Q: One glutamate on the target, the HTH-type transcriptional repressor NsrR from Dietzia timorensis, is cradled by hydrogen bonds from an antibody loop's backbone.

The target sequence is: MFNRRSGSVSFEIVQLTTTSLLALRALVLLARFRRSGQRATAASLAVELGTSSSQVAKVLSTFVDEGLIDAHRGRGGGLEISEAGLSTTADTVMTLAEGERPHEGQTGNPDALMIGRLPEALEAARKAYLDALSGYTLADLAATPPGDLGLRGVPTIGSQLR

The starting antibody Fv is: VH: QVQLVESGGGVVQPGRSLRLSCAASGFTFSKYIMHWVRQAPGKGLEWVALIYRKSGLKYYSDSVKGRFTISRDNSKNTLYLQLKSLRPDDTAVYYCVGRDSSRGSGPSDHWGQGTLVTVSS VL: DIQMTQSPSSLSASIGDRVTITCRASRHIYNFLNWYQHKPGRAPKLLIYEASKLHAGVPSRFSGSGSGTDFTFTISSLQPEDFATYYCQQYHLPPYAFGGGTKVDIK

Where does that glutamate sit?

A: It is E66, on a helix facing CDR-H2, with numbering sequential along each chain. All structures and binding changes here come from a model's prediction of each variant's interface, not from measurement. Each mutant is compared with the reference, the best design so far.

Q: Heavy-chain R53 hydrogen-bonds to the backbone of target D65 and E66 and lies against E66 and G67. What does R53H do?

A: Predicted affinity falls sharply, and the model cannot place the antibody reliably. Histidine is shorter and mostly uncharged, so it probably cannot reproduce arginine's bonds at this acidic helix end.

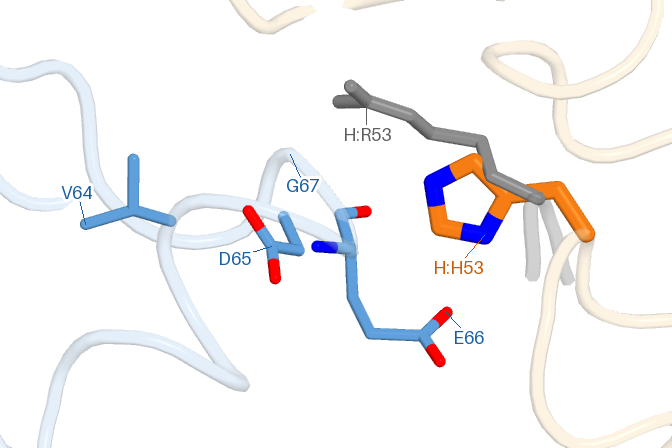
Heavy-chain R53H beside target D65, E66 and G67, with the old side chain gray, the new one orange and target residues blue. Dashes in these pictures mark polar contacts in a single prediction; the description keeps to bonds found in a majority of the models.

Q: Light-chain F32, in CDR-L1, rests against target L86 and A139. What about F32W?

A: It is expected to hurt badly. No dependable complex emerges; perhaps the larger ring overfills a space that suits phenylalanine.

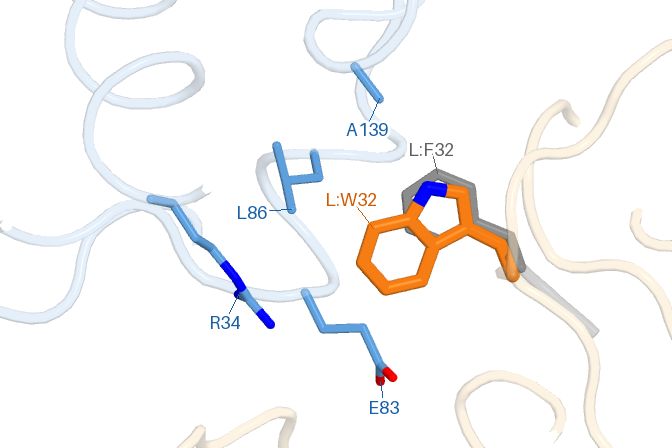
Light-chain F32W with target E83, L86 and A139.

Q: In CDR-L3, light-chain H92 contacts target T137 and hydrogen-bonds to D140. How does H92T fare?

A: The calculation strongly disfavors it, leaving the binding geometry uncertain. Threonine can hydrogen-bond too, but may be too short to reach the aspartate.

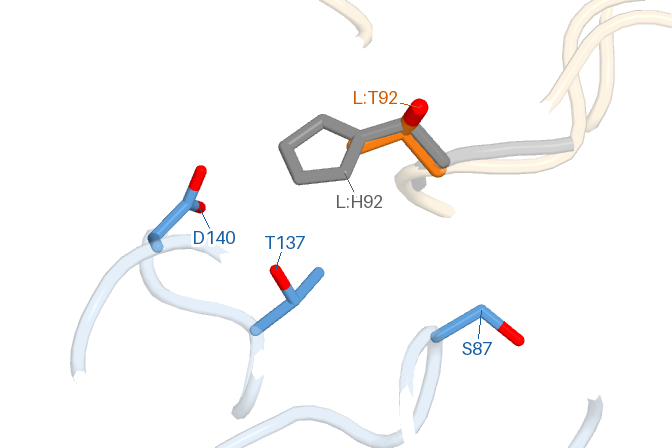
Light-chain H92T with target S87, T137 and D140.

Q: Take heavy-chain L57A, R99W and G104R together. L57 in CDR-H2 leans on target T92, T95 and L96. In CDR-H3, R99 forms a salt bridge with target E83, while G104 has no stable contact.

A: This mutant is predicted to bind far more weakly, with no trustworthy arrangement to inspect. Losing the salt bridge could contribute, but the mutations cannot be judged separately here.

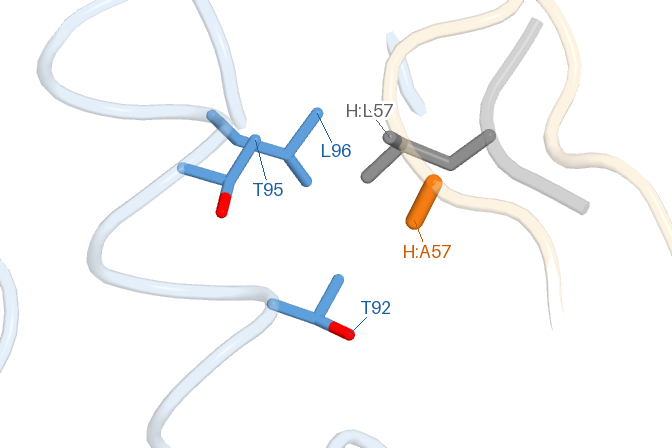
Heavy-chain L57A with target T92, T95 and L96.

Q: What of heavy-chain R103N with light-chain Y30V and H92L? R103 has no lasting contact, Y30 touches target A139 and D140, and both Y30 and H92 hydrogen-bond to D140.

A: Predicted affinity decreases greatly, and the placement becomes unreliable. Valine and leucine side chains cannot hydrogen-bond, so the target's D140 plausibly loses its partners.

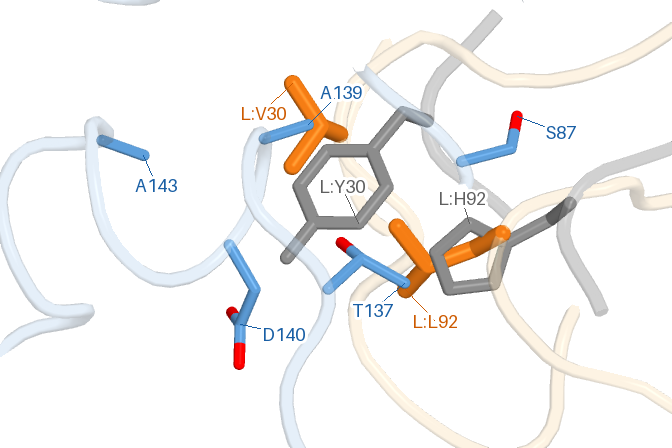
Light-chain H92L and Y30V with target T137, A139 and D140.

Q: Light-chain E50, in CDR-L2, pairs with target R34 but also sits near the like-charged target E83. What happens with E50I?

A: It is expected to hurt. Isoleucine settles against E83, but the R34 salt bridge disappears, as do heavy-chain R99's bridge to E83 and light-chain Y30's packing on target A139. Those losses apparently outweigh any relief from repulsion.

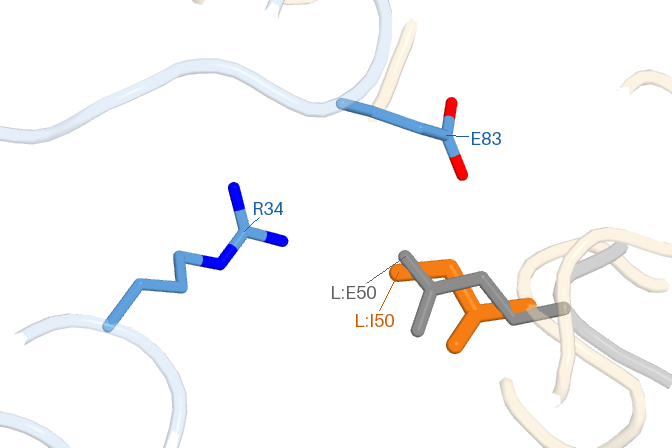
Light-chain E50I with target R34 and E83.

Q: And heavy-chain L57A alone, shortening the leucine that lies on target T92, T95 and L96?

A: Predicted affinity rises substantially, making this the reference. Alanine only grazes T92 and L96, and CDR-H2 rearranges its contacts: heavy-chain Y52 gains a hydrogen bond to target T88, and heavy-chain G56 gains one to target E66, while heavy-chain R53 and S55 each give one up there. The smaller residue may let the loop settle differently in this background.

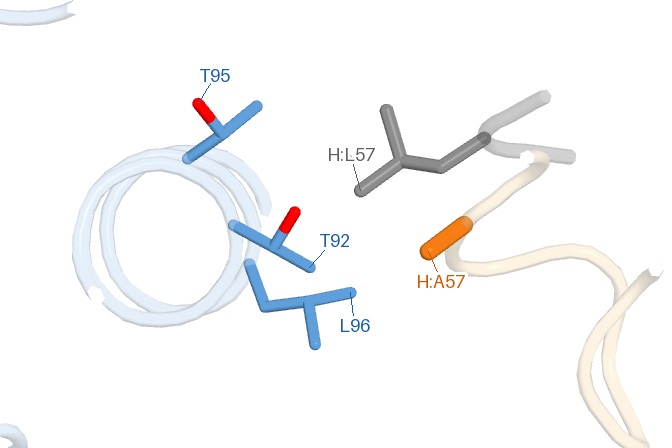
Heavy-chain L57A with target T92, T95 and L96.

Q: Consider heavy-chain R103P and G104R with light-chain P94R. Neither heavy-chain position holds a steady contact, and P94, in CDR-L3, just brushes target S87.

A: The combination is predicted to bind more tightly and becomes the reference, retaining heavy-chain A57. Light-chain R94 hydrogen-bonds to target T89 and forms a salt bridge with D91. Heavy-chain R104 pairs with target E80, despite the positive R39 nearby, while heavy-chain P103 stays out of contact. Reaching additional carboxylates is a likely explanation, though no single mutation can take the credit.

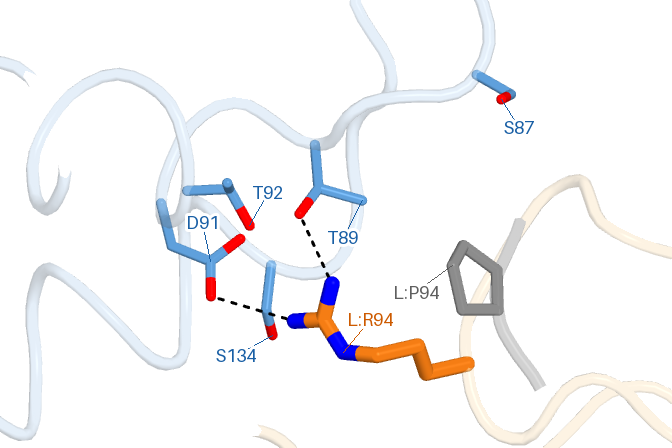
Light-chain P94R with target S87, T89 and D91.

Q: Light-chain Y30 presses against target D140 and hydrogen-bonds to it. What does Y30N change?

A: Predicted affinity is essentially unchanged, so the reference keeps tyrosine. Asparagine preserves the hydrogen bond without the packing, suggesting that the ring is dispensable here.

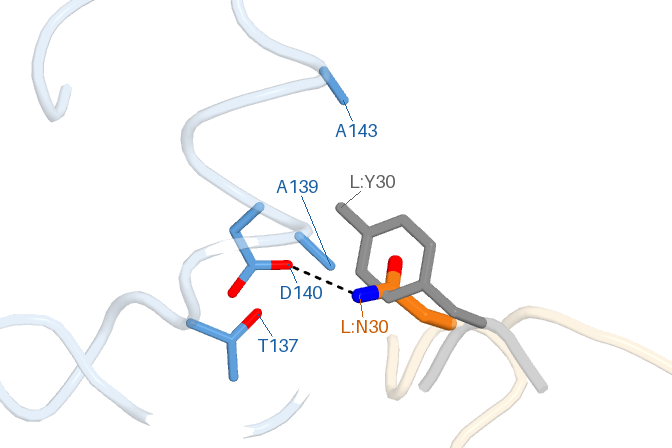
Light-chain Y30N with target A139 and D140.

Q: Suppose light-chain Y30N comes with heavy-chain R99W and P103A. Y30 bonds to target D140, R99 now only skims target E83, and P103 has no steady partner.

A: The calculation disfavors this mutant. Heavy-chain W99 lies against target E83 and A84, heavy-chain A103 touches target E80 and bonds through its backbone to D70, and light-chain N30 keeps its bond. Since Y30N alone is neutral, the heavy-chain changes are the likelier cause, but their added contacts do not explain the decline.

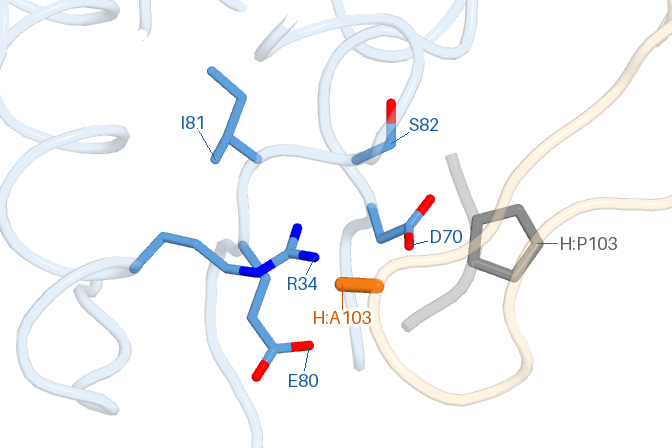
Heavy-chain P103A with target D70 and E80, the old binder overlaid on the new pose.

Q: Heavy-chain A57 makes only glancing contact with target T92, T95 and L96. What about reverting it with A57L?

A: Predicted affinity stays about level, and alanine remains. Leucine packs against those residues again, while heavy-chain Y59 loses its packing on T92 and other contacts shift. Alanine's earlier advantage therefore seems to depend on the rest of the antibody.

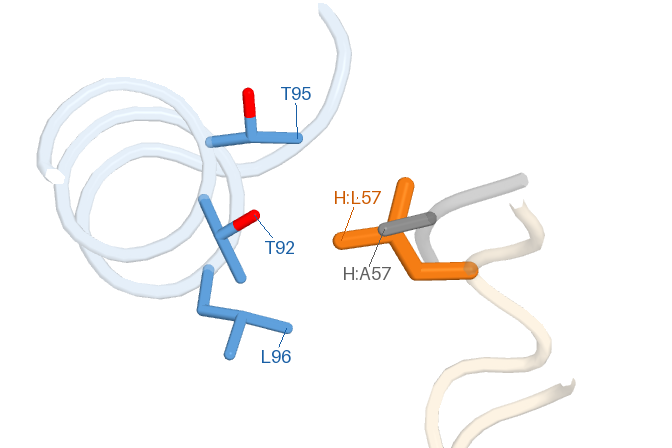
Heavy-chain A57L with target T92, T95 and L96.

Q: How do light-chain R27T, Y30R and R94T do together? R27 grazes target G135, Y30 bonds to target D140, and R94 engages target T89 and D91.

A: They are expected to hurt severely, and no convincing complex results. Threonine cannot replace the salt bridge to D91, a plausible cost, although the other mutations may share responsibility.

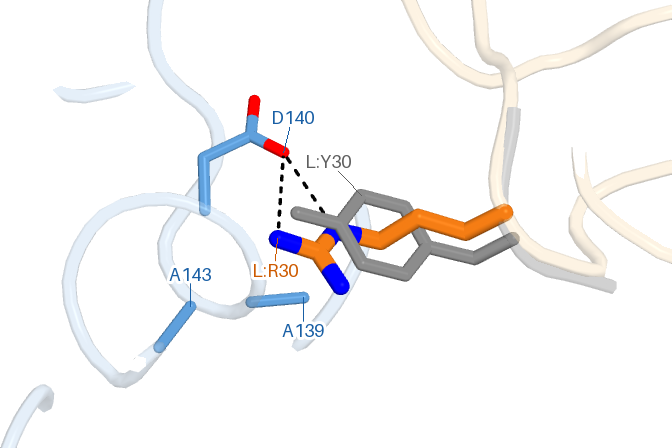
Light-chain Y30R with target A139, D140 and A143.

Q: Heavy-chain K54 forms a salt bridge with target D65, and its backbone bonds to target E66. What follows from K54V?

A: Predicted affinity decreases steeply. Valine keeps the backbone bond and touches D65 but cannot pair with its charge, and heavy-chain R104 also loses its bridge to target E80. The positive charge appears to matter both locally and for how the antibody sits.

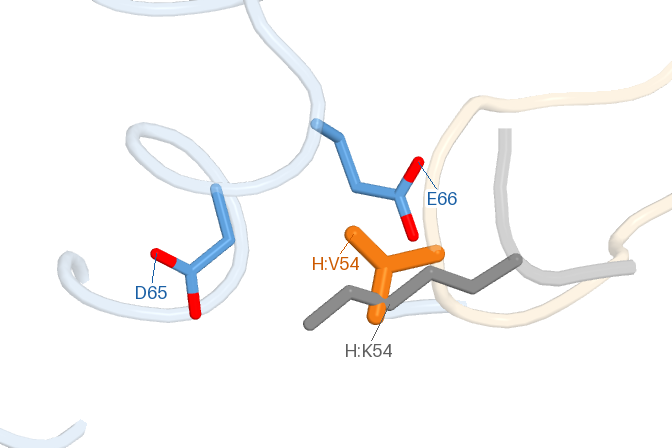
Heavy-chain K54V with target D65 and E66.

Q: What about heavy-chain Y52T and R53F with light-chain Y91F? Y52 rests on target L68 and T92, R53 bonds to the backbone of target D65 and E66, and Y91, in CDR-L3, bonds to target E83.

A: This mutant is predicted to bind more weakly. Heavy-chain T52 hydrogen-bonds to E66 instead, and heavy-chain F53 lies along D65, E66 and G67, bonding only through its backbone. Light-chain F91, lacking the hydroxyl, scarcely reaches E83. New CDR-H2 contacts seem not to repay the lost packing and side-chain bonds, though individual costs are unresolved.

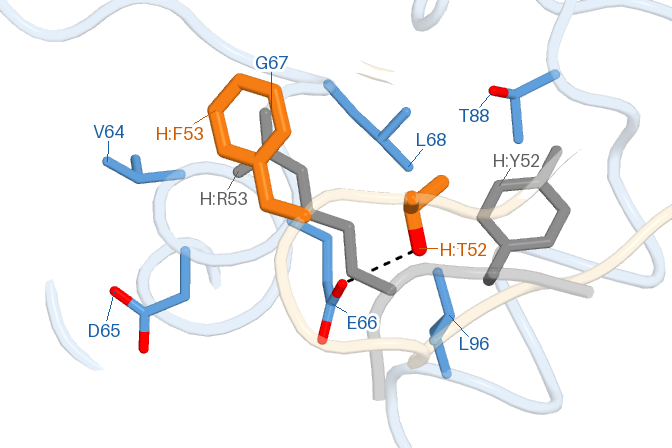
Heavy-chain R53F and Y52T with target D65, E66, G67 and L68.

Q: Which design comes out best overall?

A: The reference carrying heavy-chain L57A, R103P and G104R with light-chain P94R. Its modelled interface is confident, and it is predicted to bind far more tightly than the start.

Its sequence is: VH: QVQLVESGGGVVQPGRSLRLSCAASGFTFSKYIMHWVRQAPGKGLEWVALIYRKSGAKYYSDSVKGRFTISRDNSKNTLYLQLKSLRPDDTAVYYCVGRDSSPRSGPSDHWGQGTLVTVSS VL: DIQMTQSPSSLSASIGDRVTITCRASRHIYNFLNWYQHKPGRAPKLLIYEASKLHAGVPSRFSGSGSGTDFTFTISSLQPEDFATYYCQQYHLRPYAFGGGTKVDIK

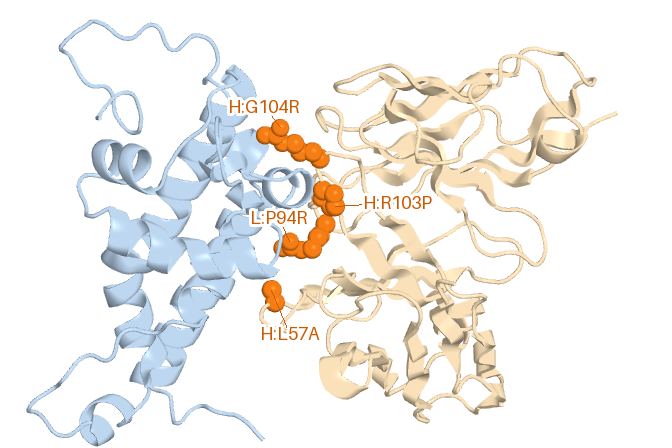
The final complex, with the target pale blue, the binder pale orange and side chains that differ from the start as orange spheres.

Q: What does this target want from a binder?

A: The predictions favor positive charges and hydrogen-bond donors that reach its acidic residues. The clearest cases are heavy-chain R53 and K54 at target D65 and E66, and light-chain H92 at target D140. Light-chain R94 and heavy-chain R104, facing target D91 and E80, are supported only as part of a group, and light-chain Y91 at target E83 is likewise never changed alone.

Aromatic packing comes from heavy-chain Y52 on target L68 and T92, and light-chain F32 on target L86 and A139. Light-chain position 30 accepts tyrosine or asparagine, and heavy-chain position 57 takes alanine or leucine in the final background.

The calculation argues against enlarging light-chain F32, shortening light-chain H92, putting isoleucine at light-chain position 50, or removing the positive charges in CDR-H2. Tryptophan at heavy-chain position 99 appears only in disfavored combinations, so it too deserves caution.